Target, RecX regulatory protein from an Actinomycetes bacterium (possibly one domain of it): MDDELAESALATITPEDELVRARALVDRKLISLRCDDREQSARRLVAYLRRRGYGGSIAFTVVSEALDLHDVQMDG
Starting binder, a 71-residue minibinder: MSEEEYEEAIAAVAYSLYKKEKGRKPSLTEFLKAFAKVARKLSKKEILKLYKEVSEEEKKEGKKLFKKFMS

The predicted pose of the binder on its target:
């Protein structure tokens, strides 16, 4: 029932579990997207994750990673 | 606070930090990456502390960009 996962759907879902699932969804969706525009792709992928119930922080993180958005630098 | 309110705080902080560092408004993709970096690099306590210091104009602009990703 959820023993091997320990943290089943009945238990509290951890942020790491949400990230793993969201990454898998984005990777699969990205293959099927027919969009060459990076900004449009980002909007579509974020919207897709949001419709699947993911919060904005997870959605933005996962989509940023998947699209390799290197243009923005915030580290010192 | 609600999850959406917290995400709006992240958006405001990310927008403000981006402008301070780059001297210009982020594009949507630049905003996306800035948001993700803030969410991963800063603790919730630090984000909320910074949020208190973000101007109302920048809170509004960050929220506007965040809302563009809402379906």
């Amino acid at each position: 029932m959820d023993d091997e996962l320990a943290e089943s759907a009945l238990a509290t879902i951890t942020p790491e579990d949400e990230l793993v699932r969201a990454r898998a969804l984005v990777d699969r969706k990205l293959i099927s997207l027919r969009c060459d525009d990076r900004e449009q792709s980002a909007r579509r992928l974020v919207a897709y994750l949001r419709r699947r119930g993911y919060g904005g922080s997870i959605a933005f993180t996962v989509v940023s990673e998947a699209l390799d958005l290197h243009d923005v630098q915030m580290d010192g | 606070m609600s999850e959406e309110e917290y995400e709006e705080a992240i958006a405001a902080v990310a927008y403000s930090l981006y402008k301070k560092e780059k001297g210009r408004k982020p594009s949507l993709t630049e905003f996306l990456k800035a948001f993700a970096k803030v969410a991963r690099k800063l603790s919730k306590k630090e984000i909320l502390k910074l949020y208190k210091e973000v101007s109302e104009e920048e809170k509004k602009e960050g929220k506007k960009l965040f809302k563009k990703f809402m379906s």

RecX is best known as a regulator of the recombination protein RecA. The binder's site on it is mostly helical, running from L19 to S64, with loop residues G55 and L69 to V72 at its edges. It mixes greasy residues (A42, V46, F60, V63) with charged ones (R38, E39, R43, R50). The starting binder covers it mainly with helix 2, whose L28, T29, F31, L32, K33, F35, A36 and R40 all touch the target. Helix 4 adds F66, F69 and M70, and helix 1 adds E7. Everything below, poses and outcomes alike, is computed by a structure prediction model, not measured, and real binding may differ.

Q: What happens when the binder loses one polar contact and is offered another? The first candidate carries E7G and F35N. In the starting design, the side chain of E7 hydrogen-bonds to the backbone of the target's G56, and F35 packs against S57 and F60.

A: Predicted affinity is about the same, so the starting design remains the best design so far. The binder shifts in its modelled pose. G7 only grazes S57 and T61, while N35 packs against F60 and S64 and hydrogen-bonds to S64. Perhaps the new polar contact makes up for the lost one, but the two mutations are not tested apart.

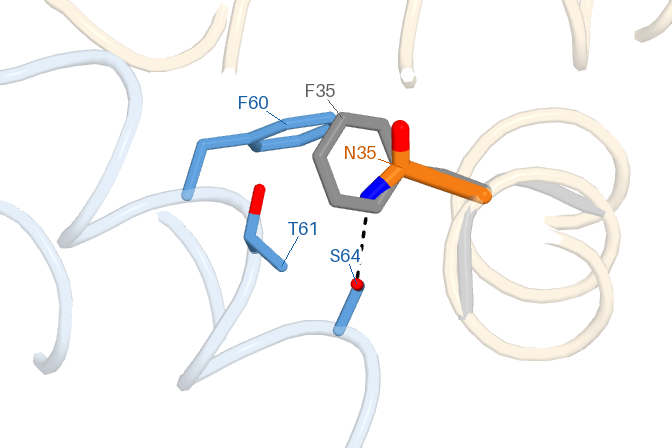
Close-up of F35N, with the old side chain in gray, the new one in orange and the target's F60, T61 and S64 in blue. These views use one predicted model apiece and draw its polar contacts as dashes; only those that persist from model to model count as bonds in the text.

Q: Can helix 2 use a greasier residue beside the target's charged R38 and E39? This candidate combines T29L with A11G and K68R. T29 packs against R38, E39 and L69, A11 has no steady contact with the target, and K68 just reaches R43.

A: The candidate is predicted to bind more tightly and becomes the best design so far. L29 keeps R38 and E39 but gives up L69, and neighboring L28 now packs against R43. R68 sits near R43, a pairing of like charges that should not help by itself. Leucine's larger nonpolar surface may account for some of the gain, though no single mutation can claim it.

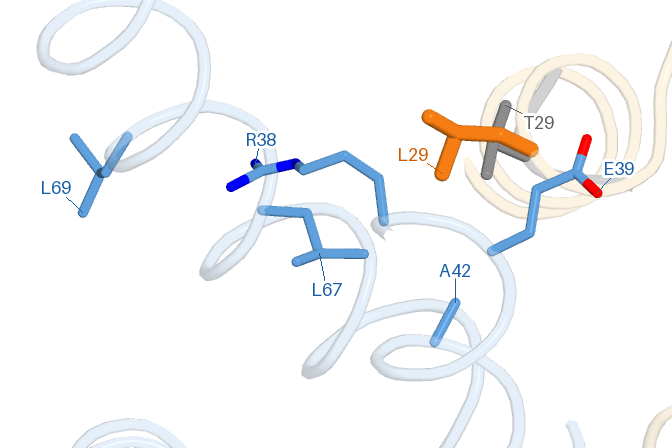
Close-up of T29L beside the target's R38, E39 and L69.

Q: What if the middle of helix 2 becomes more flexible at one position and smaller at another? The mutations are L32M and F35S. L32 packs against the target's F60, V63 and S64, and F35 packs against F60.

A: The modelled interface improves, and this candidate is now the best design so far. M32 keeps all three of its predecessor's contacts and adds A42, while the small S35 still rests on F60. Methionine's long, flexible side chain may suit this greasy pocket, but the two mutations arrive together.

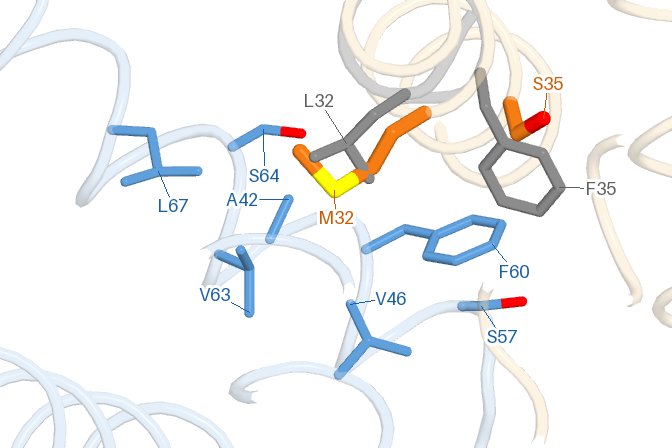
Close-up of L32M and F35S near the target's A42, F60, V63 and S64.

Q: How does the start of helix 2 respond to a new charge and the loss of an aromatic ring? This candidate has S27D and F31M. S27, in the loop just before the helix, lightly touches the target's E39, and F31 packs against F60.

A: It is predicted to bind much more weakly, and the best design so far is kept. The model no longer places the binder with confidence, so there are no new contacts to read. A negative charge close to E39 is a plausible problem, but the loss of the ring at 31 cannot be ruled out.

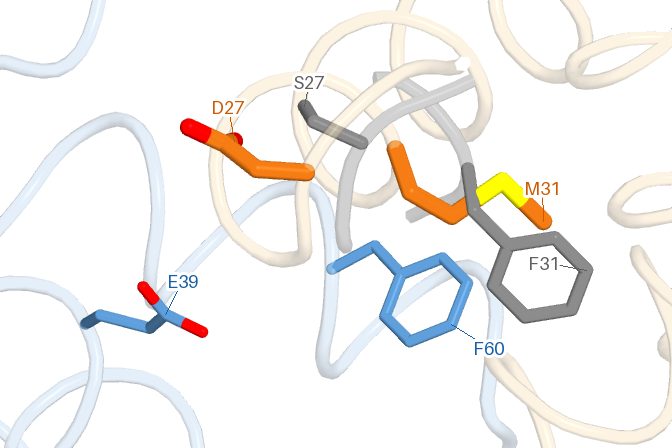
Close-up of S27D and F31M near the target's E39 and F60.

Q: Would a ring at position 32 fill the pocket better? M32F is joined here by E3A and R68Q. M32 packs against A42, F60, V63 and S64. E3 makes slight contact with G55, and R68 hydrogen-bonds to R43 through its backbone while its side chain sits near that same positive residue.

A: Predicted affinity is much lower, and the candidate is set aside. F32 touches more of the target, adding V46 and L69, yet the pose shifts around it. F31 loses F60, A36 loses T61, and K33 loses its salt bridge with D68. Q68 only grazes R43, and A3 touches nothing steadily. The ring may be too bulky here, but three mutations changed at once.

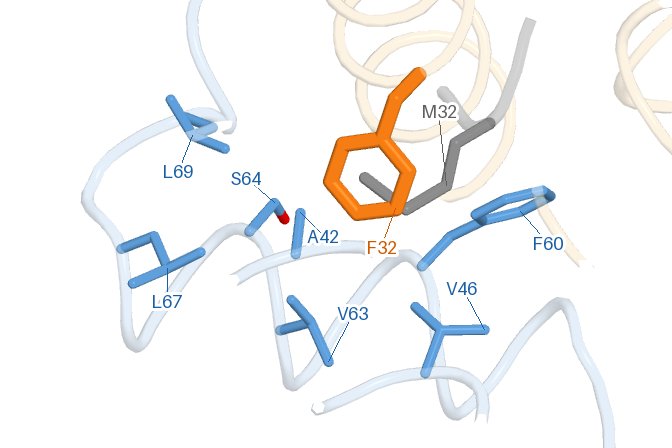
Close-up of M32F, from the candidate that also carries E3A and R68Q, among the target's A42, V46, F60, V63 and L69.

Q: What does M32F do alone? The rest of the best design so far is left untouched, including M32's neighbors on helix 2.

A: Binding is again predicted to be far weaker, so M32 stays. F32 packs against V46, F60, V63, S64 and L69 but loses A42. Around it, L29 lets go of R38, F31 of F60 and A36 of T61. This mutation is enough to cause a large loss without any partner. A likely reading is that the bulky, stiff ring gains its own contacts at its neighbors' expense.

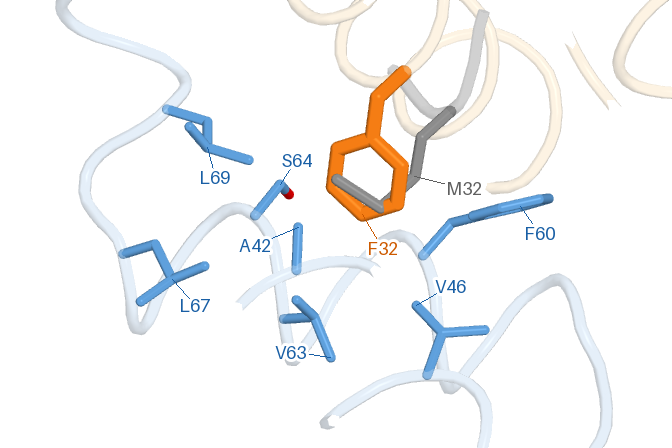
Close-up of M32F as a single mutation, among the target's V46, F60, V63, S64 and L69.

Q: Position 29 sits beside two charged target residues, so could a polar side chain serve there? The single mutation L29Q tests it. L29 packs against R38 and E39.

A: The mutation is predicted to impair binding severely, and L29 is retained. No reliable placement of the binder emerges, so the contacts themselves cannot explain the fall. Glutamine is polar where leucine is greasy, and the loss of nonpolar packing against the two long side chains is a reasonable suspect.

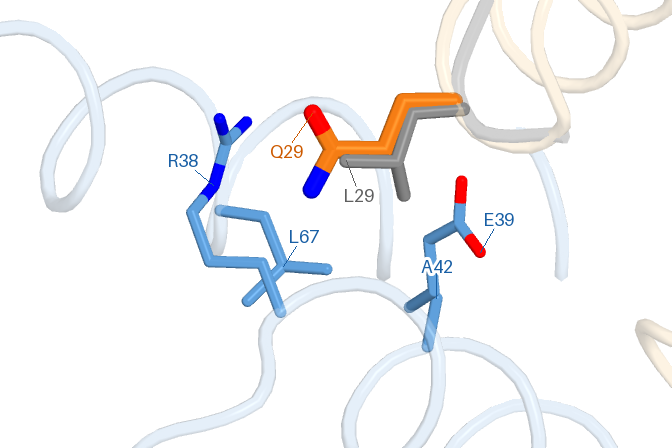
Close-up of L29Q near the target's R38 and E39.

Q: How much can a single methyl group matter? A36G removes one from the middle of helix 2, where A36 packs against F60 and T61.

A: A great deal, by this prediction: the modelled interface deteriorates sharply, and A36 is kept. The binder again has no trustworthy pose. Glycine loses the small nonpolar contact and also tends to loosen a helix, so either effect, or both, could be at work.

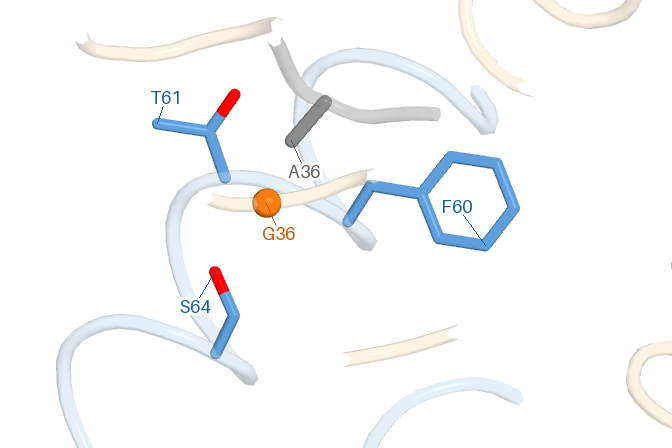
Close-up of A36G near the target's F60 and T61.

Q: Can a larger greasy residue at position 28 make up for a lost charge at position 7? The candidate has E7A and L28F. E7 packs against G56, and L28 packs against E39 and R43.

A: It is predicted to bind far more weakly, leaving the best design so far in place. The pose moves. A7 packs against S57 instead of G56, and F28 keeps E39 but loses R43. I10 gains F60 and M70 gains V46, but L29 loses E39 and M32 loses both F60 and V63. The bigger ring may fit poorly beside R43, though E7A could share the blame.

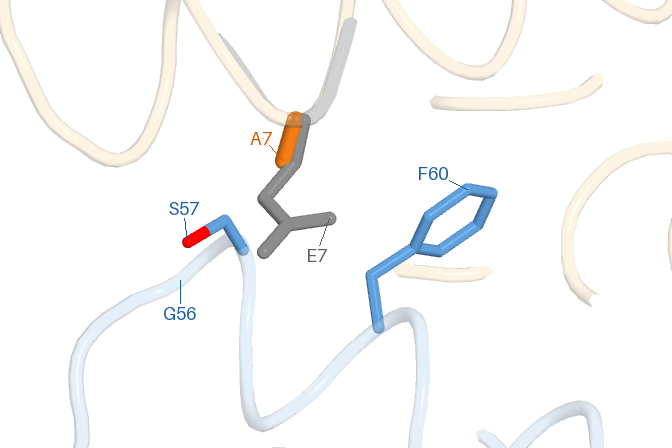
Close-up of E7A near the target's G56, S57 and F60.

Q: What if position 7 keeps a polar side chain while two greasy positions shrink? This candidate brings E7N, L28G and M32V. The residues replaced pack against G56 (E7), against E39 and R43 (L28), and against A42, F60, V63 and S64 (M32).

A: Predicted affinity drops a long way, and none of the three is carried forward. N7 still packs against G56 and hydrogen-bonds to its backbone. G28, however, only brushes E39, and V32 only brushes F60 and S64. F31 and F69 also lose F60, and A36 loses T61. Lost nonpolar surface is the likeliest cause, without showing which position matters more.

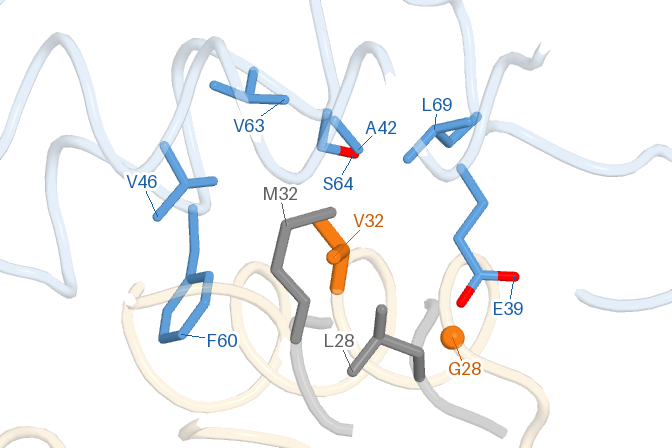
Close-up of L28G and M32V near the target's E39, A42, F60, V63 and S64.

Q: Does a hydroxyl group help at position 69, on helix 4? F69Y comes with L28A. F69 packs against A42, R43, V46 and F60, and L28 against E39 and R43.

A: The pair is predicted to bind more weakly, and the best design so far stands. Y69 holds all four of its predecessor's contacts, whereas A28 keeps E39 and loses R43. M70 gains G56 and F60, K33 packs against D68, and F31 leaves F60. The smaller side chain at 28 may cost packing, but the added polarity at 69 could also count.

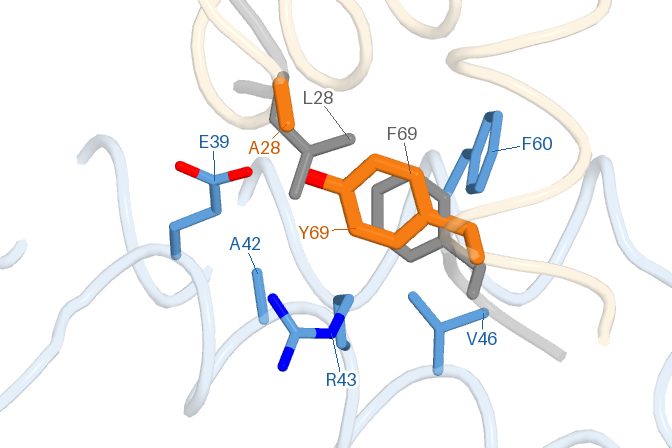
Close-up of L28A and F69Y near the target's E39, A42, R43, V46 and F60.

Q: What if position 69 keeps its greasy character but loses its ring? F69L is combined with E3Q and K33H. F69 has the four contacts just described, K33 forms a salt bridge with D68, and E3 lightly touches G55.

A: This candidate is predicted to bind more tightly and becomes the best design so far. L69 keeps only F60, but M70 gains G56 and F60. H33 swaps the salt bridge for a hydrogen bond to S64 and packing against L69 and H70. E30 reaches M74, F31 loses F60, and Q3 touches nothing steadily. The less bulky leucine may give M70 room, but the gain belongs to the set.

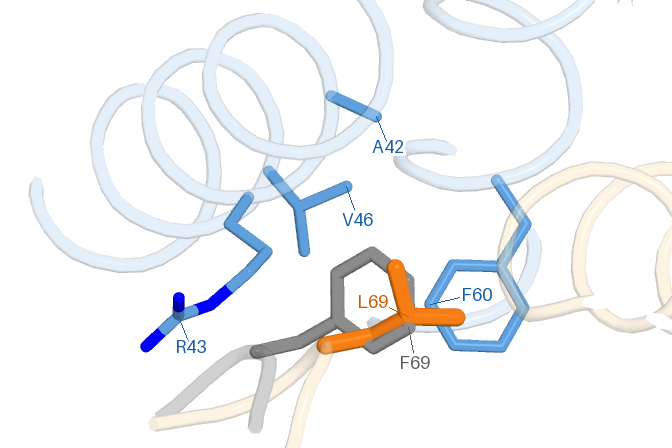
Close-up of F69L near the target's A42, R43, V46 and F60.

Q: Does a positive charge near the start of helix 1 make itself felt? The mutation is Q3R, at a position with no steady target contact.

A: Predicted affinity is essentially unchanged, so Q3 stays. R3 finds no steady contact either, which fits the flat result.

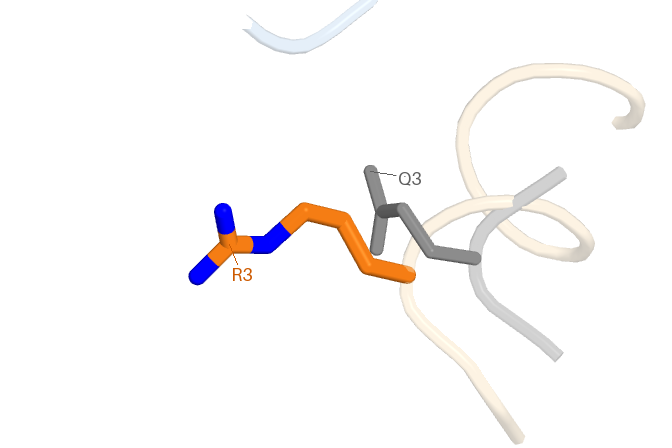
Close-up of Q3R, where no target residue is close enough to be drawn.

Q: Is the hydroxyl of Y18, also on helix 1, worth keeping? Y18F removes it. Y18 has no steady contact with the target.

A: The prediction barely moves, and the best design so far is unchanged. F18 makes no steady contact, so its loss of polarity has little at the interface to act on.

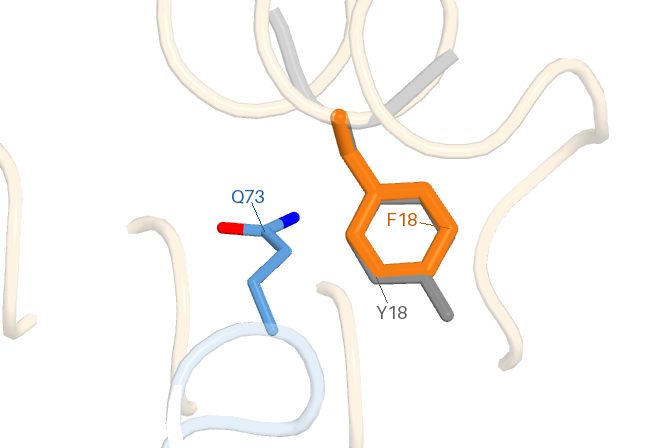
Close-up of Y18F, with the target's Q73 nearby.

Q: Can three contact residues be replaced while keeping much of their character? The mutations are E7D, L28I and E30R. E7 packs against G56 and hydrogen-bonds to the backbone of G56 and S57. L28 packs against E39 and R43, and E30 against M74.

A: Predicted affinity is lower, and all three are dropped. D7 keeps its packing and backbone bond at G56 and hydrogen-bonds to S57. I28 holds E39 but loses R43, and R30 merely grazes Q73. Isoleucine's different shape may explain the lost R43 contact, but the overall decline has no single clear source.

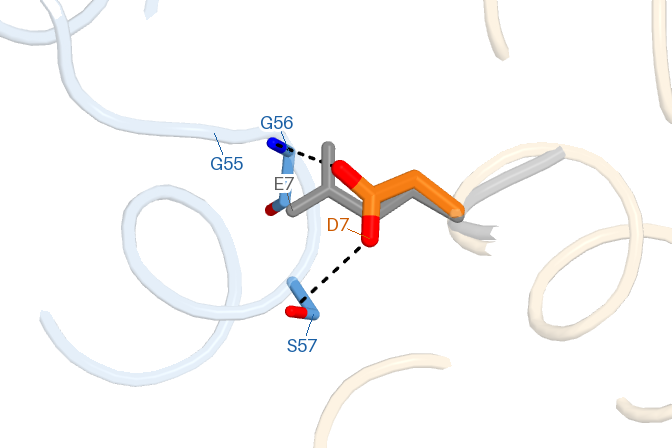
Close-up of E7D near the target's G55, G56 and S57.

Q: Would a ring suit position 70, near the end of helix 4? M70F is tested alone. M70 packs against R50, G56 and F60, and its backbone hydrogen-bonds to R50.

A: The modelled interface deteriorates badly, so M70 remains. F70 keeps every one of those contacts and adds V46, while I10 gains F60 and A36 loses T61. The contact list does not account for so large a drop. A stiff ring in place of a flexible chain may strain the fit.

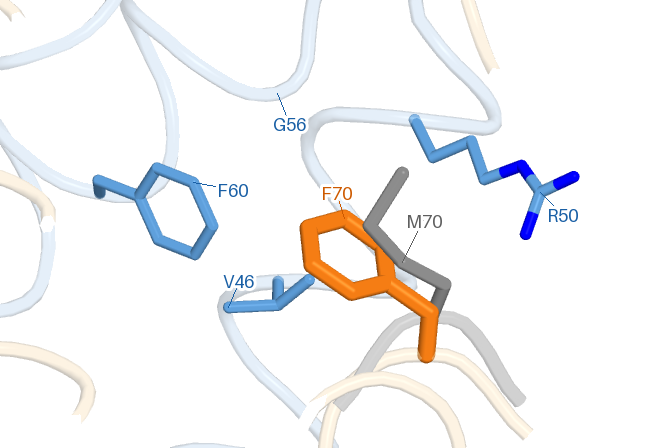
Close-up of M70F among the target's V46, R50, G56 and F60.

Q: What about adding a ring at the edge of helix 2? A39F does this as a single mutation. A39 only just touches S57.

A: The mutation is predicted to improve binding, and the candidate becomes the best design so far. F39 packs against S57 and I58, E7 now packs against S57 as well, and R40 packs against T61. Here the gain belongs to one mutation, and the larger nonpolar surface is its probable source.

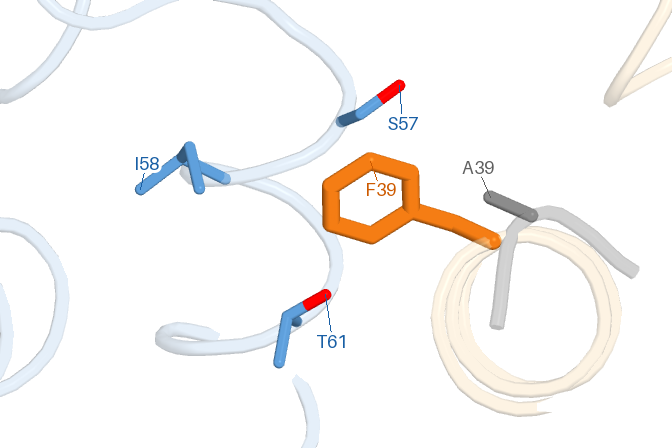
Close-up of A39F near the target's S57, I58 and T61.

Q: Does it matter which positive residue sits at position 41? K41R keeps the charge and changes the side chain. K41 has no steady target contact.

A: The two are predicted to bind about equally well, and K41 is kept. R41 makes no steady contact, and the charge is the same, so little change is expected.

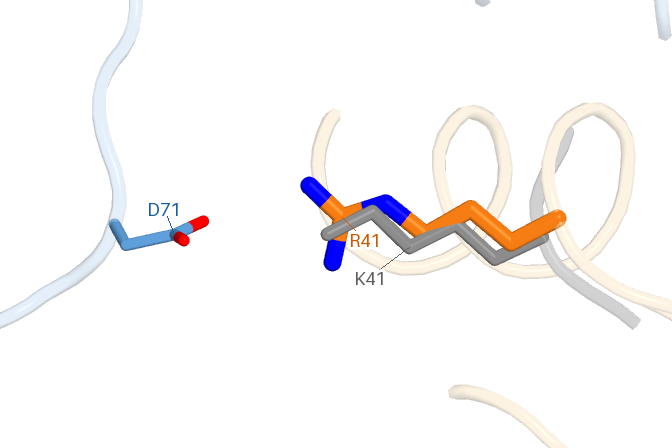
Close-up of K41R, with the target's D71 nearby.

Q: Could a branched greasy residue replace M32? M32I is made alone. M32 packs against A42, F60, V63 and S64.

A: Binding is predicted to be weaker, and M32 holds its place. I32 packs against F60 and L69 but loses A42, V63 and S64. E30 gains V72 and L69 of the binder gains R43, without restoring the prediction. Isoleucine is shorter and stiffer than methionine, which may limit its reach.

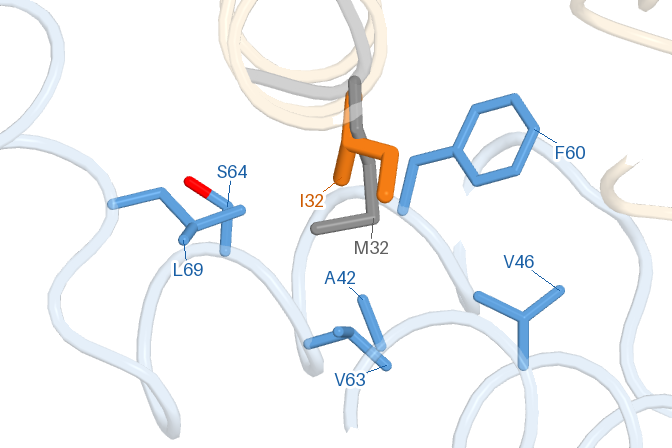
Close-up of M32I among the target's A42, F60, V63, S64 and L69.

The best design overall is therefore the candidate that gained A39F. It is predicted to bind far more tightly than the starting design, and it carries A11G, T29L, K68R, L32M, F35S, E3Q, K33H, F69L and A39F.

Final binder: MSQEEYEEAIGAVAYSLYKKEKGRKPSLLEFMHASAKVFRKLSKKEILKLYKEVSEEEKKEGKKLFKRLMS

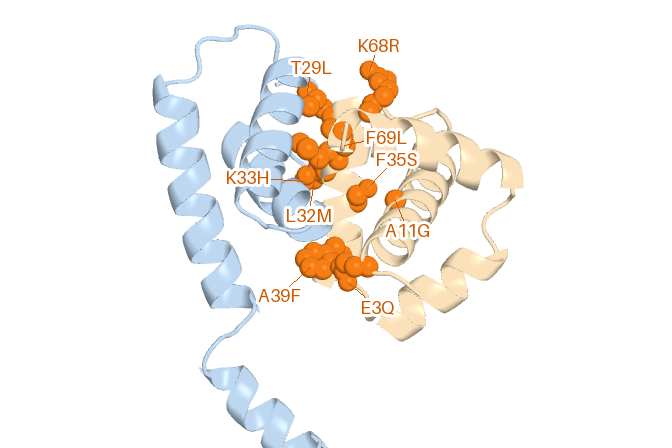
The whole final complex, with the target in pale blue, the binder in pale orange and the side chains that differ from the start as orange spheres.

What does this target want from a binder? The predictions favor a helix that lays greasy side chains over F60 and its neighbors. Position 32 is the most thoroughly tested: methionine is preferred, while phenylalanine and isoleucine each lower the prediction alone, and valine appears only in a losing combination. Position 29 favors leucine over glutamine beside R38 and E39. Position 36 needs alanine rather than glycine, and position 70 prefers methionine to phenylalanine. Rings are not ruled out everywhere, since phenylalanine at 39 helps by S57 and I58.

Other lessons are less certain. Leucine at 28 outlasts phenylalanine, glycine, alanine and isoleucine, but each came with other mutations. The same caution applies to serine at 35, histidine at 33 and leucine at 69, which arrived in winning combinations. At position 7, glutamate's bonds to the backbone of G56 and S57 look useful, yet no replacement was tested alone. F31 remains unclear, because its contact with F60 disappears in a candidate that improves.

The predictions advise against polar side chains in the greasy contacts at 29, and against judging a mutation by its number of contacts, since phenylalanine at 32 and 70 reaches more of the target and still loses. Positions 3, 18 and 41, which make no steady contact, offer little to gain from the mutations tried there.